Side-chain swaps in a minibinder against an archaeal glutaredoxin

Target glutaredoxin: MLRGELVLVPAAGQVAAALDVPHVLLLIGKSGCVRCTDLAVAAAGWSSEDRRCVLLHLDDEAGTEAVGLHPFLAHLDLLPAVVPLERGSPLDVVHGHDVEALDRAWAMLEG

Starting binder: NSGLQIRGPEEFREFLRENLEIIREFVRENPGISLEEAREKLRERFGIDPDDEYGQRHLVDVVMALKKGPDSEIVRLYLQQ

The target site combined a largely helical patch, including Pro71, Phe72 and His75, with a mostly loop segment from Glu86 to His95 and nearby Met108. All structures and outcomes were computed from models of the complex, not measured. Below, swapped residues belong to the binder and the residues they touch to the target.

1. The first step put aspartate in place of Glu36, which had no lasting contact, and glutamine in place of Arg57, which hydrogen-bonded to target Leu69. The pair was predicted to be neutral and was not kept. Asp36 formed a salt bridge with target Arg87, perhaps offsetting the lost Leu69 contact.

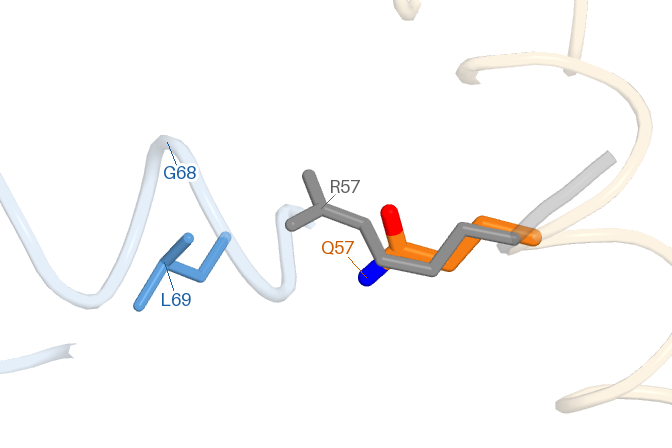
Glutamine (orange) in place of Arg57 (gray), with target Gly68 and Leu69 (blue). Only one of the repeated predictions is pictured each time, with dashes for its possible hydrogen bonds; the text counts only contacts that most of the models share.

2. Valine went in place of Met64, which lay against target Ser89, and glutamine in place of Glu73, which touched Val93 and bonded to His95. The swaps were predicted to be tolerated but were not retained. Val64 still met Ser89, and Gln73 bonded to Asp92 and the Val93 backbone, apparently an even trade.

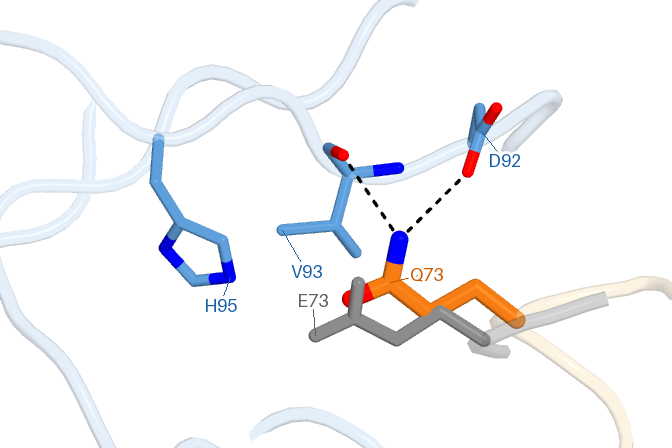
Glutamine in place of Glu73, with target Asp92, Val93 and His95.

3. This step put glutamine in place of Val60, which lacked a steady partner, and histidine in place of Ile74, nestled among target Phe72, Pro90, Leu91 and Asp92. The variant came out behind in the prediction and could not be placed reliably. Polar histidine may have suited that largely nonpolar patch poorly, although neither swap was tested alone.

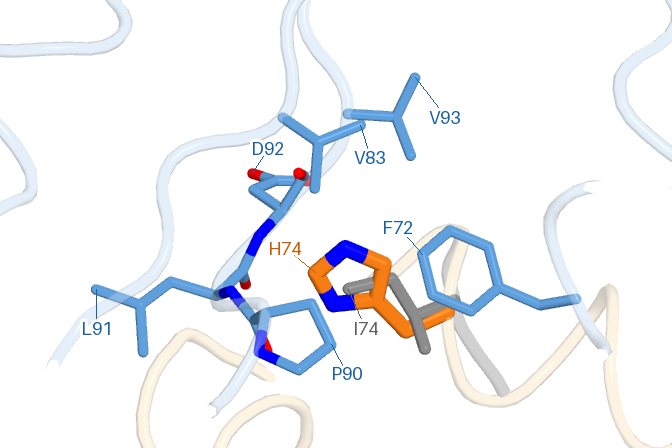
Histidine in place of Ile74, overlaid on the earlier pose, with target Phe72, Pro90, Leu91 and Asp92.

4. Arginine went in place of Leu35, a second-helix residue that grazed target Glu86, Arg87 and Ser89. This was predicted to be highly beneficial and gave a new running best. Arg35 hydrogen-bonded to Ser89, and further contacts appeared with target His75 and Asp92. A hydrogen-bonding side chain probably suited this polar edge better than leucine.

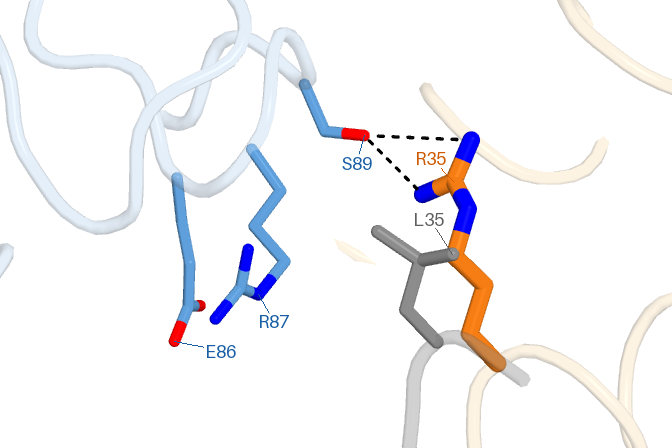
Arginine in place of Leu35, with target Glu86, Arg87 and Ser89.

5. Threonine went in place of Glu73, which contacted target Asp92, Val93 and His95, and phenylalanine in place of Leu77, which rested on Phe72, His75 and Leu76. The pair was predicted to destabilize the complex severely. No dependable arrangement emerged; possibly the rigid ring did not fit where leucine had.

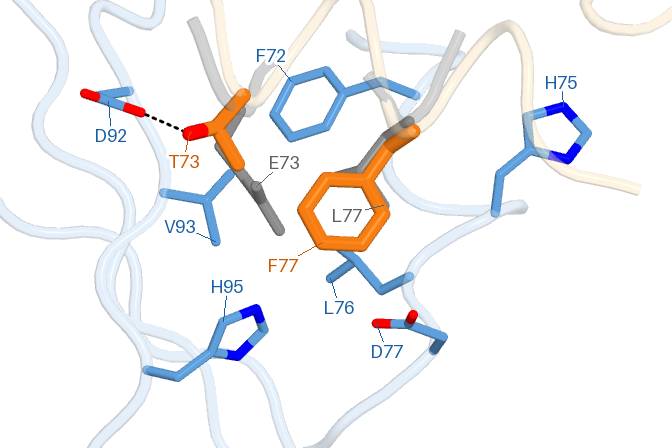
Phenylalanine in place of Leu77 and threonine in place of Glu73, with target Phe72, His75, Leu76 and His95.

6. Two loop swaps put asparagine in place of Gly69 and proline in place of Gln81, neither of which had steadily touched the target. The variant came out far ahead in the prediction, and both swaps were carried forward. Asn69 hydrogen-bonded to target Asp92, while Pro81 only brushed His75. The new bond was a plausible cause, though the contributions were not separated.

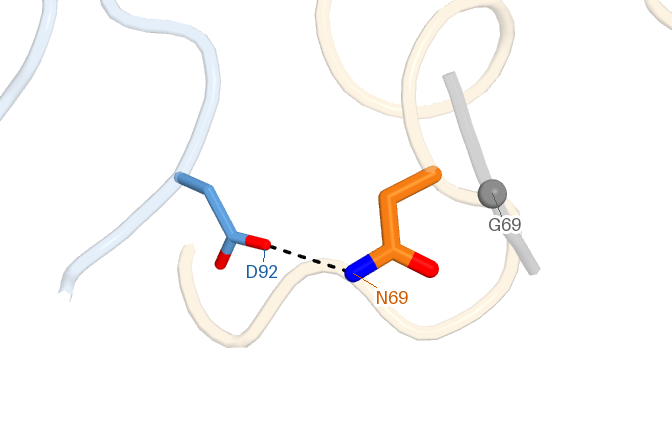
Asparagine in place of Gly69, with target Asp92.

7. Tyrosine went in place of Asp61, which bonded to target Ser89 and touched Pro90, and threonine in place of Leu77, the neighbor of Phe72, His75 and Leu76. Together they were predicted to be very damaging. Tyr61 added contacts with His70 and Gly88 but lacked the Ser89 bond, and Thr77 lost His75. Broader contact apparently could not repay those losses.

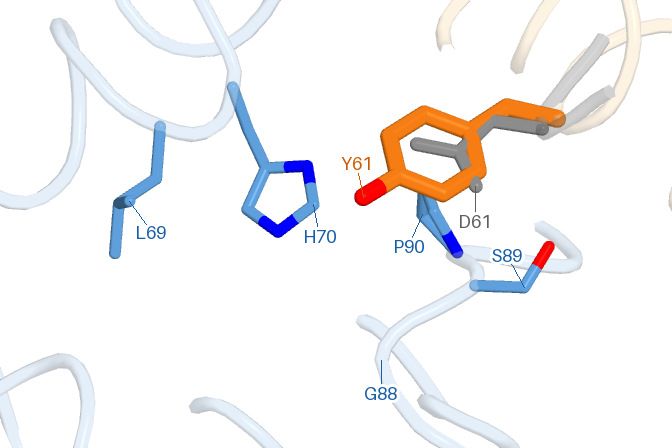
Tyrosine in place of Asp61, with target His70, Gly88, Ser89 and Pro90.

8. Leucine returned in place of Arg35, the partner of target Ser89, with arginine in place of Lys68, which lay along Leu91 and bonded to the Met108 backbone. The prediction put this variant far behind. Arg68 gained a salt bridge with Glu86, but the bonds to Ser89 and Met108 vanished. Given step 4, the leucine probably explained much of the decline.

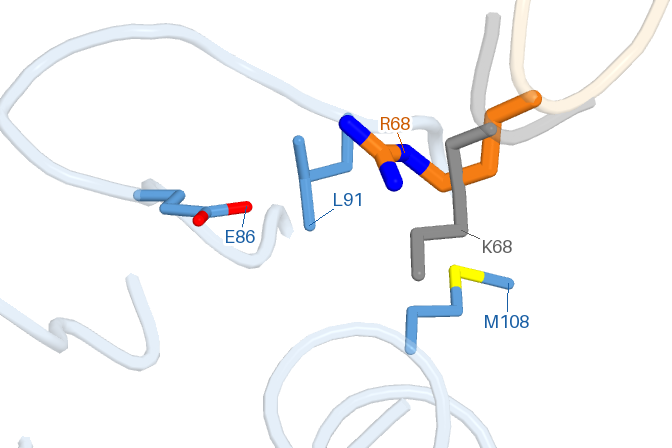
Arginine in place of Lys68, with target Glu86, Leu91 and Met108.

9. Arginine went in place of Ser72, a loop residue hydrogen-bonded to target Asp92 and the Leu91 backbone. The swap was predicted to be strongly deleterious. The binder's position became uncertain, suggesting that a long side chain could not reproduce serine's close approach to the target backbone.

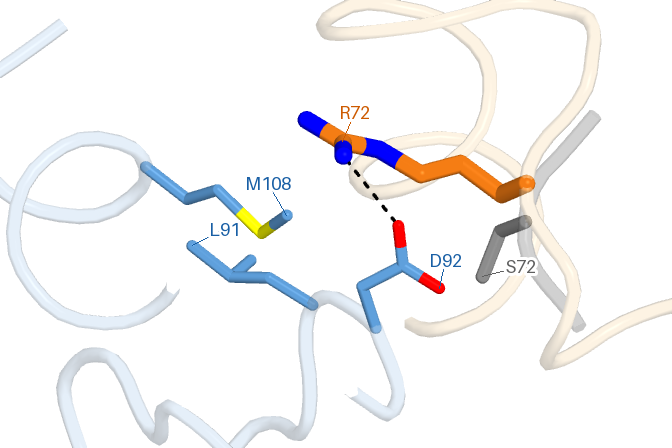
Arginine in place of Ser72, with target Leu91, Asp92 and Met108.

10. Next came lysine in place of Ala65, which touched target Leu91, and alanine in place of Ser72, the partner of Leu91 and Asp92. The combination was predicted to destabilize the complex greatly, and it yielded no trustworthy structure. Crowding by lysine, loss of the serine hydroxyl, or both could have been responsible.

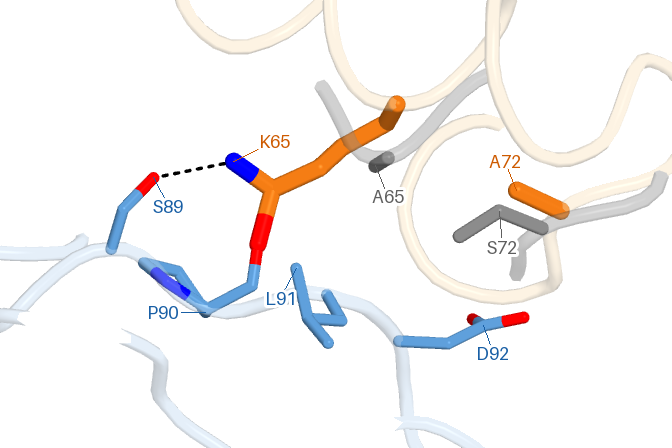
Lysine in place of Ala65 and alanine in place of Ser72, with target Ser89 through Asp92.

11. Histidine went in place of Arg35, bonded to target Ser89, and valine in place of Ile74, seated against Phe72 and Pro90 through Asp92. The pair was predicted to be advantageous and joined the running best. His35 kept the Ser89 bond, added one to the Glu86 backbone and leaned on Arg87, while Val74 retained every partner except Leu91. Binder Ser72 lost its bond to Asp92. The histidine's fit may have driven the gain, but it was not tested alone.

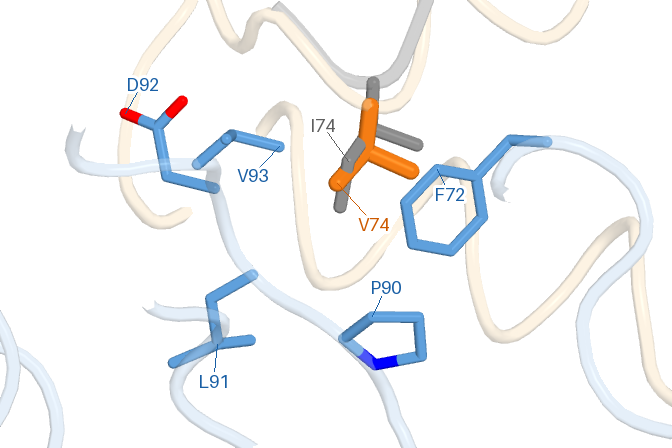
Valine in place of Ile74, with target Phe72 and Pro90 through Val93.

12. This step put threonine in place of Glu73, which contacted target Asp92, Val93 and His95, and valine in place of Tyr78, which covered Pro71 and Phe72. The result was predicted to be neutral, and the running best stood. Thr73 lost His95 and Val78 scarcely reached Phe72, so the missing contacts seemed dispensable. This also pointed to Phe77 as the likelier problem in step 5.

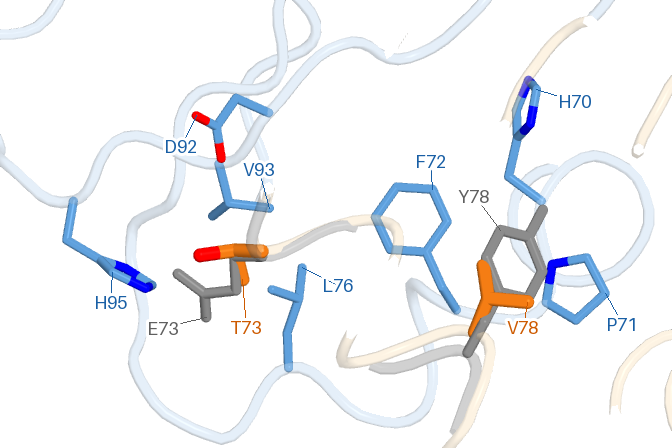
Threonine in place of Glu73 and valine in place of Tyr78, with target Pro71, Phe72, Val93 and His95.

13. Arginine alone went in place of Glu73, whose side chain bonded to target His95. The charge reversal came out level in the prediction and was not adopted. Arg73 bonded to the Val93 backbone and kept its own backbone bond to Asp92, which probably depended little on the side chain.

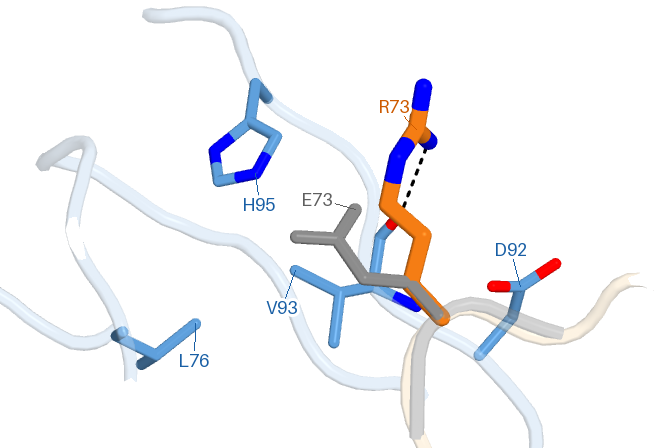
Arginine in place of Glu73, with target Asp92, Val93 and His95.

14. Methionine went in place of Ala65, which faced target Leu91 from the third helix. This single swap was predicted to be highly damaging. Met65 reached both Pro90 and Leu91, but binder Met64, Lys68 and Glu73 lost packing against Ser89, Met108 and Val93, respectively. The extra bulk probably wedged the surfaces apart.

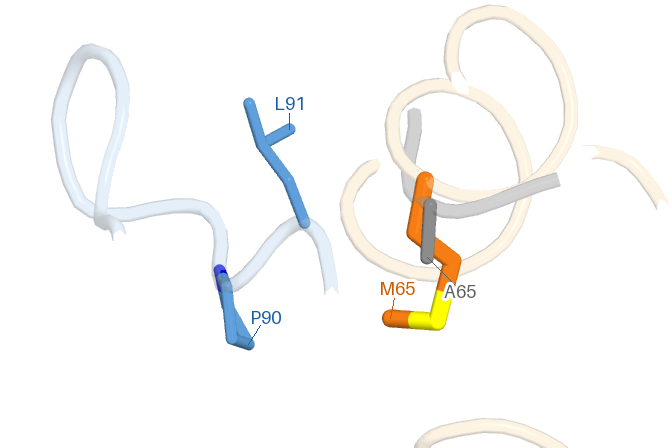
Methionine in place of Ala65, with target Pro90 and Leu91.

15. Asparagine went in place of Asp61, bonded to target Ser89, and phenylalanine in place of Ala65, beside Leu91. The variant came out far behind in the prediction. Its contacts could not be read reliably, but crowding at position 65 would have been consistent with step 14.

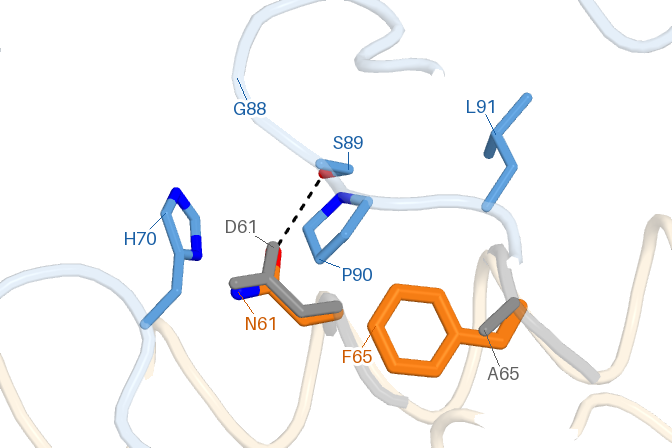
Asparagine in place of Asp61 and phenylalanine in place of Ala65, with target Ser89, Pro90 and Leu91.

16. Methionine went in place of Lys68, which contacted target Leu91 and Met108, and tryptophan in place of Tyr78, over Pro71 and Phe72. The pair was predicted to be tolerated, leaving the running best unchanged. Both residues preserved their packing, which suggested that lysine's bond to the Met108 backbone was not essential.

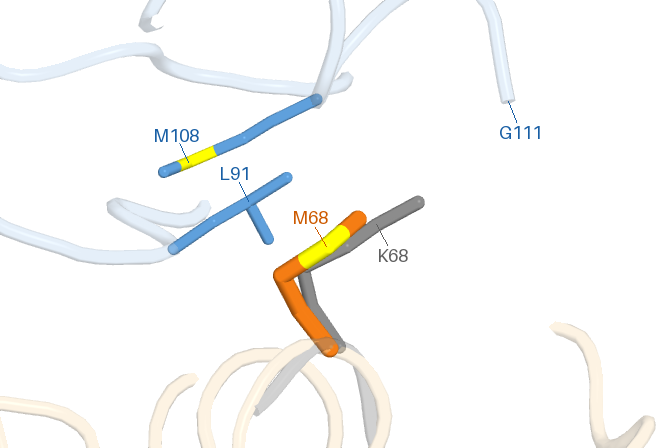
Methionine in place of Lys68, with target Leu91, Met108 and Gly111.

17. Asparagine in place of Lys68, beside target Leu91 and Met108, accompanied threonine in place of Leu77, beside Phe72, His75 and Leu76. These swaps were predicted to be deleterious. Asn68 kept its packing without the hydrogen bond, Thr77 lost Leu76, and binder Gln80 left His75. Reduced nonpolar contact at position 77 was a plausible but unproven cause.

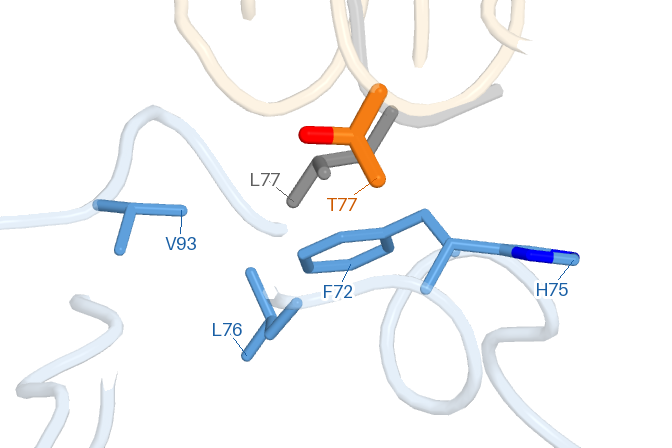
Threonine in place of Leu77, with target Phe72, His75 and Leu76.

18. Arginine went in place of Met64, which rested against target Ser89. The swap was predicted to destabilize the complex. Arg64 formed a salt bridge and a hydrogen bond with Glu86, but binder His35 lost its hold on Glu86 and Arg87. The two side chains apparently competed for one site.

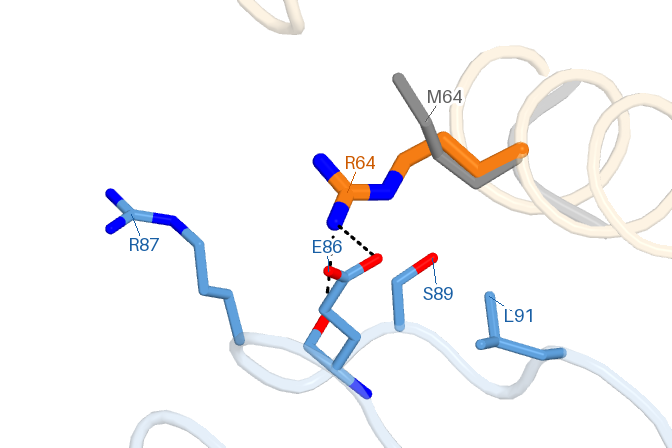
Arginine in place of Met64, with target Glu86, Arg87 and Ser89.

19. Glutamine went in place of Tyr54, which skimmed target Pro71, and leucine in place of Asp61, the partner of Ser89 and Pro90. The prediction placed this variant behind the running best. Gln54 only grazed Gly68, while Leu61 lost Pro90 and bonded to Ser89 only through its own backbone. Target Glu86 also switched from binder His35 to Lys68. Removing the carboxylate may have unsettled this polar network.

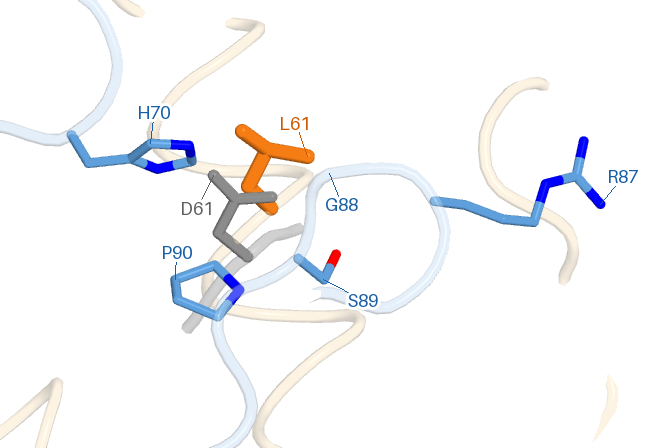
Leucine in place of Asp61, with target Gly88, Ser89 and Pro90.

The overall best design came from step 11 and carried His35, Asn69, Val74 and Pro81. It came out far ahead of the start in the prediction, with a confidently modeled interface.

Final binder: NSGLQIRGPEEFREFLRENLEIIREFVRENPGISHEEAREKLRERFGIDPDDEYGQRHLVDVVMALKKNPDSEVVRLYLQP

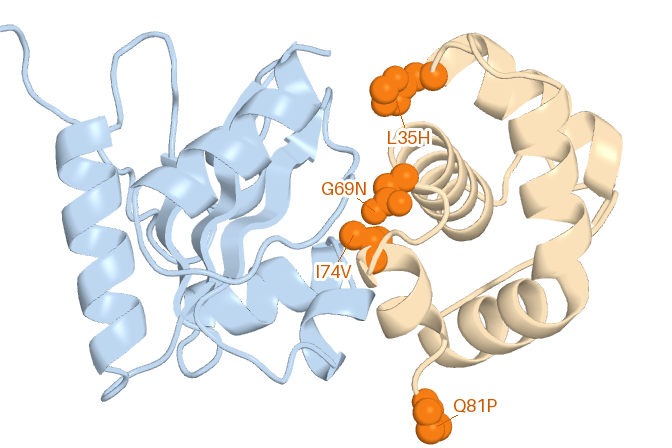
The final complex, with the target pale blue, the binder pale orange and side chains differing from the start as orange spheres.

Along the target's Glu86 to Asp92 segment, the predictions favored a binder with a hydrogen-bonding side chain at position 35, a small alanine at 65 and serine at 72. On the evidence of paired swaps, they also favored aspartate at 61, asparagine at 69, and aliphatic residues against target Phe72: valine or isoleucine at 74 and leucine at 77. Binder positions 73 and 78 accepted varied side chains, and 68 accepted lysine or methionine. The predictions disfavored bulk at 65, arginine at 64 or 72, and, less certainly, histidine at 74 and threonine or phenylalanine at 77.